Scientist: A phenylalanine on a loop of the target offers a binder a flat, oily ring to lean against. The target is a DUF6508 domain-containing protein from Peptoniphilus, and the binder is a nanobody, numbered sequentially along its chain.

Target: MYESLTKYLDVFKEDGYGRWIIDEKEVHFPYVNYDEAVRNFLGDVMAFVDAHEEMDLKRYSLILEDLGIEMSTEAMAEADPEVLDGQAVMALIVASMRGERFCDGFLLRLLNEGCVVKWLKRLKEIDGNERASNRRTI

Starting nanobody: QVQLVESGGGLVQPGGSLRLSCAASRSISRFIRVGWYRQAPGKERESVASHSVIIGIYYADSVKGRFTISRDNAKNTVYLQMNSLKPEDTAVYYCTTGDLRLDEESWGQGTQVTVSS

Modelled complex:
């Protein structure tokens, strides 16, 4: 189910996901210029959201609120993905992406702290458990 | 929907001070960036100052040491203290913040600052 996203576990193995840019013309506040791998990942996240309307991921902030997870780098990093289902983990990923729109560097901090990789590992575990469960069902 | 109302602009002599206020219609999550832009006649809009959890405080080089941004979350208000004002600070000043429900930035109507003798 999550292979289009969990494939990035083979890509996200190093620091340096992006770098800060100070706009020379001062038209924009400082922002992060993300590396191509991160940009490709964000595109695949958006495609996943569009393909899985049943997960209601456009309402990611409400999903986090219902779980008691504040939309902050600290609270999202402290959430234990082992007790979260696929919808909850996807809400964390979408929130990390959308948080960049409202706070430059939000996604970069979560990437650098290993949170996104941790969430992708949980999604891969969920896929593995579902495959194992299906093999046992007769 | 977040509504933003700027106030505190006006006419001031060079070297003077003004304090701009931006009142938000409701609580703004502390992770959301708040900021000030300005636009002088015939020029592109430019960044002035921002306050965010990740960066902390940013100032454009032209205003460093003269302007101070602050945020009072209890009052849902963002401030811009402008000291040692110069004629080149003459502009319409806009505050901005995010609106999670609309997934977009909200902007105020702007307040005019005029620095002239």
């Amino acid at each position: 189910m999550y292979e289009s996203l969990t494939k990035y576990l083979d890509v996200f193995k190093e620091d340096g996901y992006g770098r800060w840019i100070i706009d020379e013309k001062e038209v924009h506040f400082p922002y992060v210029n993300y590396d191509e791998a991160v940009r490709n990942f964000l595109g695949d996240v958006m495609a996943f959201v569009d393909a899985h309307e049943e997960m209601d991921l456009k309402r990611y902030s409400l999903i986090l609120e219902d779980l008691g997870i504040e939309m902050s780098t600290e609270a999202m990093a402290e959430a234990d993905p082992e007790v979260l289902d696929g919808q909850a983990v996807m809400a964390l990923i979408v929130a990390s992406m959308r948080g960049e729109r409202f706070c430059d560097g939000f996604l970069l901090r979560l990437l650098n702290e290993g949170c996104v990789v941790k969430w992708l590992k949980r999604l891969k575990e969920i896929d593995g458990n579902e495959r194992a469960s299906n093999r046992r069902t007769i | 929907q977040v509504q933003l109302v700027e106030s505190g602009g006006g006419l001031v002599q060079p070297g003077g001070s003004l304090r701009l206020s931006c009142a938000a219609s409701r609580s703004i999550s502390r992770f959301i960036r708040v900021g000030w832009y300005r636009q002088a006649p015939g020029k592109e809009r430019e960044s002035v100052a921002s306050h965010s959890v990740i960066i902390g405080i940013y100032y454009a080089d032209s205003v460093k040491g003269r302007f101070t941004i602050s945020r009072d979350n209890a009052k849902n208000t963002v401030y811009l203290q402008m000291n040692s004002l110069k004629p080149e600070d003459t502009a319409v000043y806009y505050c901005t913040t995010g609106d999670l429900r609309l997934d977009e930035e909200s902007w105020g109507q702007g307040t005019q600052v005029t620095v002239s003798s």

How should we read the outcomes?

Colleague: However believable they seem, all structures and binding effects here are computed, not measured. Each design is compared with the parent sequence, the best one up to that point.

Scientist: What do I54K and Y58M do in CDR2?

Colleague: Predicted affinity falls sharply, and the binder has no reliable placement. Its Ile54 normally nestles among target Trp20, Cys103, Gly105, Phe106 and Arg109, while Tyr58 covers target Phe29 and Pro30. A charge in that largely oily patch could be costly, as could losing the ring.

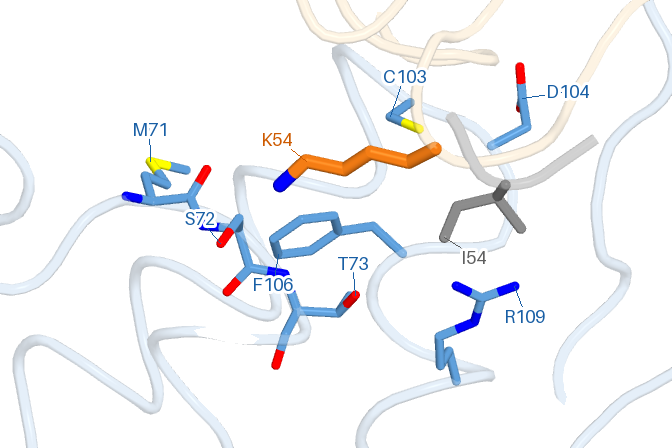
I54K laid onto the earlier pose near target Cys103, Phe106 and Arg109, with the old side chain gray, the new one orange and target residues blue. Dashes in these pictures mark polar contacts in a single prediction; some don't hold up in repeat predictions, and the text doesn't count them.

Scientist: And D99L with D103A, in CDR3?

Colleague: That design comes out far behind in the prediction, without a dependable pose. Binder Asp99 only grazes target Phe102, but Asp103 forms a salt bridge with target Arg98, which alanine cannot replace.

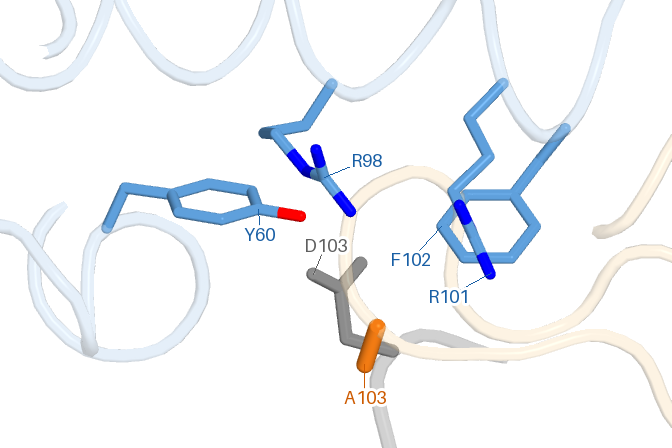
D103A laid onto the earlier pose near target Tyr60, Arg98, Arg101 and Phe102.

Scientist: What about S52M in CDR2 with D103L?

Colleague: It is much less likely to bind, by the model, and its placement is uncertain. Leucine also gives up the Arg98 salt bridge, while methionine adds bulk where Ser52 brushes target Cys103. Either edit could be responsible.

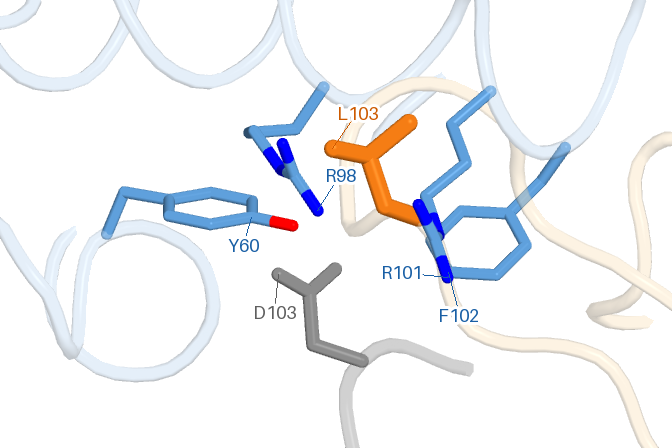
D103L laid onto the earlier pose near target Tyr60, Arg98, Arg101 and Phe102.

Scientist: How does I57T fare in CDR2?

Colleague: Predicted affinity increases, and this becomes the parent sequence. Neither side chain touches the target consistently, so the contacts leave the gain unexplained.

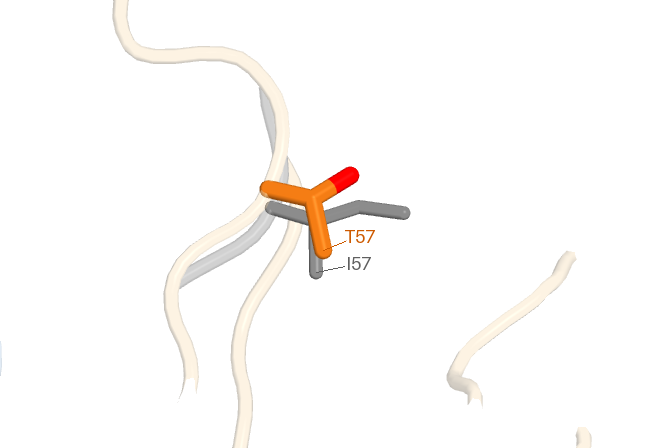
I57T, with no target residue close enough to draw.

Scientist: What follows from S50R and S52Q, both in CDR2?

Colleague: Predicted affinity decreases steeply, with no trustworthy pose. The binder's small Ser50 lies against target Phe29, and Ser52 skims Cys103. Longer side chains may crowd that close approach.

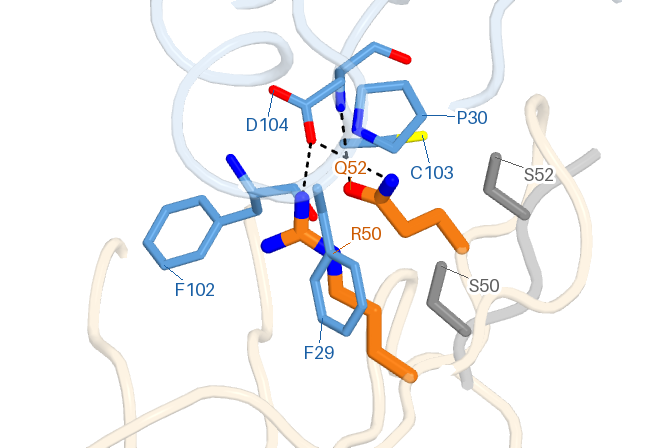
S50R and S52Q near target Phe29, Pro30 and Cys103.

Scientist: And F31N in CDR1 with E105Y in CDR3?

Colleague: The pair comes out behind in the prediction, and where it sits is unclear. In the parent sequence, Phe31 rests against target Ser72, and Glu105 lightly touches target Arg101 and Phe102. Losing either the ring or an acid near that arginine might matter.

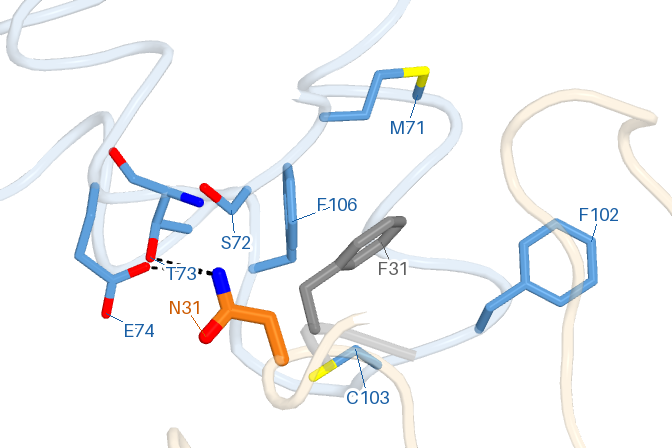
F31N near target Met71, Ser72 and Phe106.

Scientist: What happens with R30G, V34L and S52T, in and around CDR1 and CDR2?

Colleague: Predicted affinity rises greatly, and all three carry forward. Gly30 gives up a salt bridge with target Glu74, and position 34 stays out of contact. Thr52 now fits against target Cys103, plausibly through its added methyl group. Binder Ile32 reaches Cys103 too, while Phe31 leaves target Ser72 and Arg33 leaves target Phe29. No single edit can take the credit.

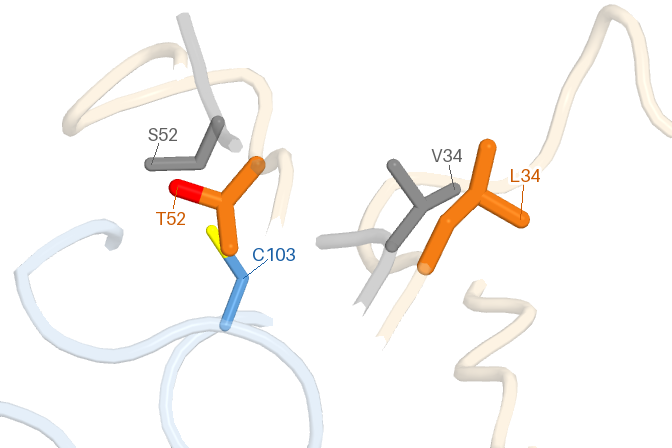
S52T and V34L, with target Cys103.

Scientist: What does I32L do in CDR1?

Colleague: Predicted affinity is about level, so the parent sequence keeps Ile32. Leucine retains target Cys103 and trades Phe102 for Phe106, apparently an even exchange of hydrophobic neighbors.

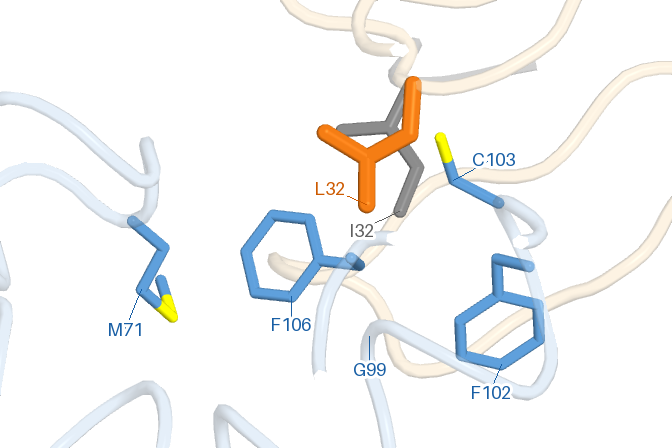
I32L near target Phe102, Cys103 and Phe106.

Scientist: How about I55V in CDR2, with L100V and E104Y in CDR3?

Colleague: The design is far less likely to bind, by the model, which cannot place it reliably. Binder Ile55 leans on target Trp20, and Leu100 fills a hollow lined by target Tyr60, Met71, Arg98, Gly99, Phe102 and Phe106. The shorter valines may leave gaps, though tyrosine also adds bulk where Glu104 grazes Phe102.

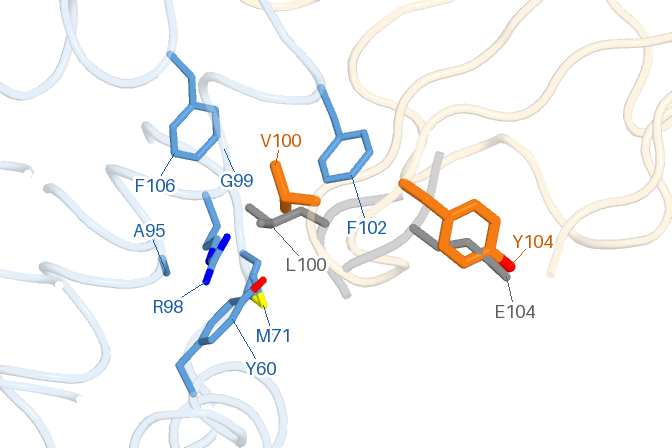
L100V and E104Y, with target Tyr60, Met71, Arg98, Phe102 and Phe106.

Scientist: And S29A in CDR1, with T52G and I55M in CDR2?

Colleague: There is a large fall in predicted affinity, and the pose is uncertain. Binder Ser29 has no lasting contact to lose. Glycine removes the side chain that meets target Cys103, and flexible methionine may suit Trp20 less well than isoleucine.

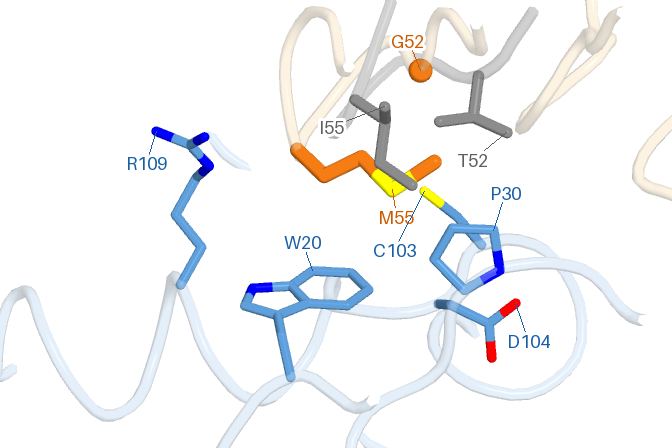
I55M and T52G near target Trp20 and Cys103.

Scientist: What comes of T57L in CDR2 and L102R in CDR3?

Colleague: They come out ahead in the prediction and join the parent sequence. Neither position holds a steady target contact before or after, so the interface offers no explanation.

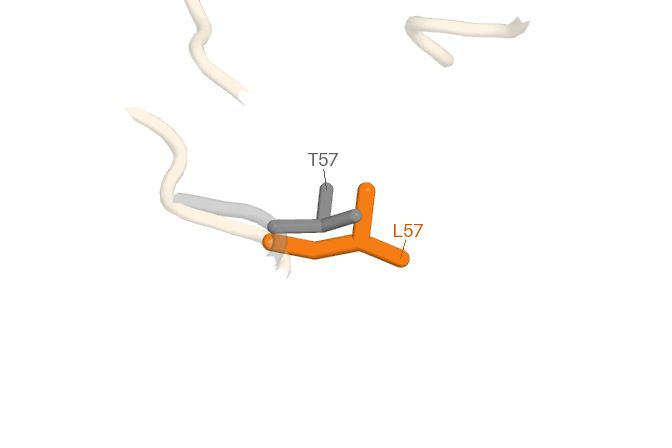
T57L, with no target residue near enough to show.

Scientist: What about R101V and D103E in CDR3?

Colleague: Predicted affinity decreases greatly. Binder Glu103 keeps aspartate's contacts with target Tyr60, Arg98 and Phe102. Val101 still touches target Met71, but loses arginine's salt bridge with Glu65 and its backbone hydrogen bond to Ser61. Binder Leu100 also lets go of Tyr60, and Val53 of Phe106. That points toward R101V, without isolating it.

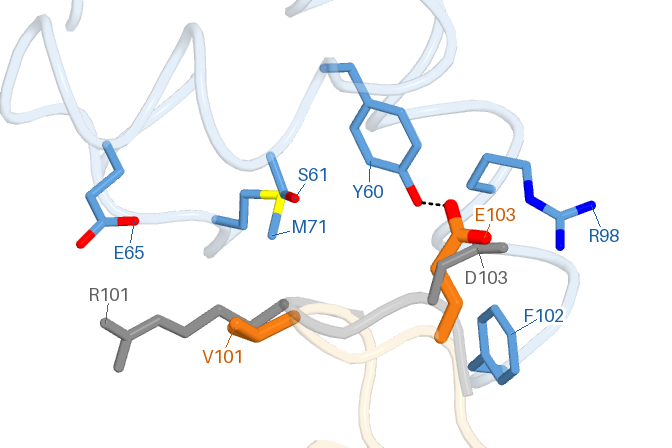
D103E and R101V near target Tyr60, Ser61, Glu65, Met71 and Arg98.

Scientist: How do F31A in CDR1 and T52N in CDR2 fare?

Colleague: They come out far behind in the prediction. Position 31 makes no steady contact either way, and Asn52 still meets target Cys103. However, binder Val53 loses target Phe106, and Ile54 loses Trp20 and its backbone hydrogen bond to Arg109. One or both edits may shift CDR2.

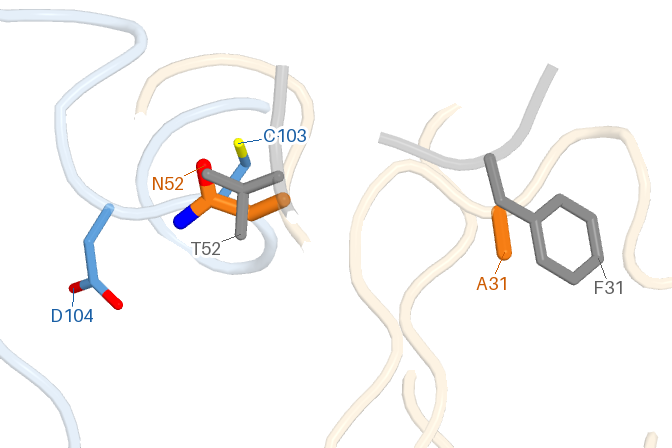
T52N and F31A, with target Cys103 and Asp104.

Scientist: What does Y58H do alone, in CDR2?

Colleague: Predicted affinity falls a long way. Histidine still touches target Phe29 and Pro30, so the contacts alone do not explain it. Perhaps its smaller, more polar ring covers them less well.

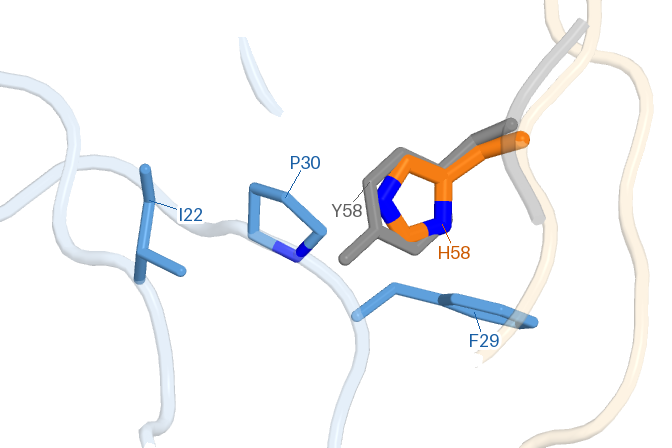
Y58H near target Ile22, Phe29 and Pro30.

Scientist: And Y58T?

Colleague: It is much less likely to bind, by the model. Threonine keeps target Phe29 but loses Pro30, and the easing of a like-charge approach between binder Glu46 and target Glu26 does not compensate. Together with histidine, this suggests the position needs tyrosine's broad ring.

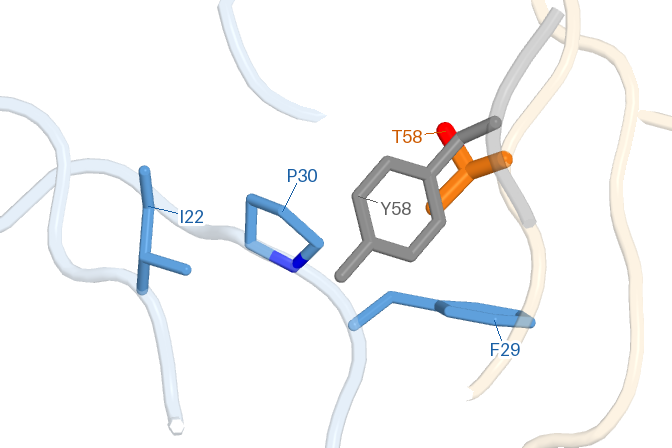
Y58T near target Ile22, Phe29 and Pro30.

Scientist: Which design is best overall?

Colleague: The one carrying R30G, V34L, S52T, I57L and L102R relative to the start. Its predicted affinity is far higher, and its interface is modelled with confidence.

Final nanobody: QVQLVESGGGLVQPGGSLRLSCAASRSISGFIRLGWYRQAPGKERESVASHTVIIGLYYADSVKGRFTISRDNAKNTVYLQMNSLKPEDTAVYYCTTGDLRRDEESWGQGTQVTVSS

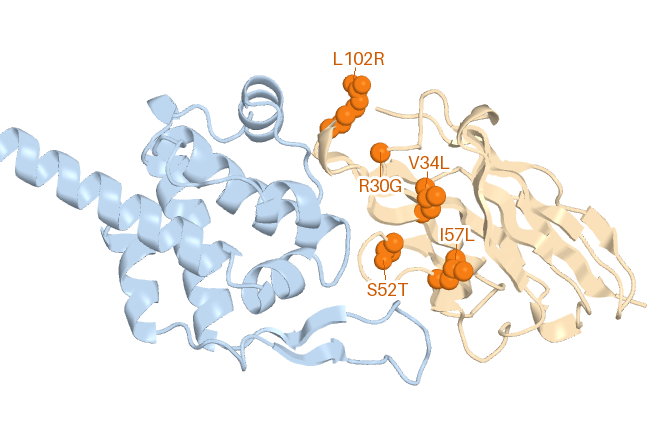
The whole final complex, with the target pale blue, the binder pale orange and side chains that differ from the start as orange spheres.

Scientist: So what does this target want from a binder?

Colleague: The predictions favor hydrophobic side chains of the appropriate reach: binder Leu100 in the hollow by target Tyr60 and Phe102, Ile54 and Ile55 against Trp20, and isoleucine or leucine at 32 beside Cys103. Target Phe29 is surrounded by binder Tyr58, a small Ser50, and framework Tyr37 and Ser47, while compact Thr52 appears to suit Cys103. Opposite charges complete the interface, with binder Arg101 facing target Glu65 and Asp103 facing Arg98.

The clearest thing to avoid is replacing Tyr58 with a smaller polar residue. On the less certain evidence of combined edits, the predictions also disfavor long side chains at 50 and 52, a charge at 54, shortening Ile55 or Leu100, and removing the charges at 101 and 103.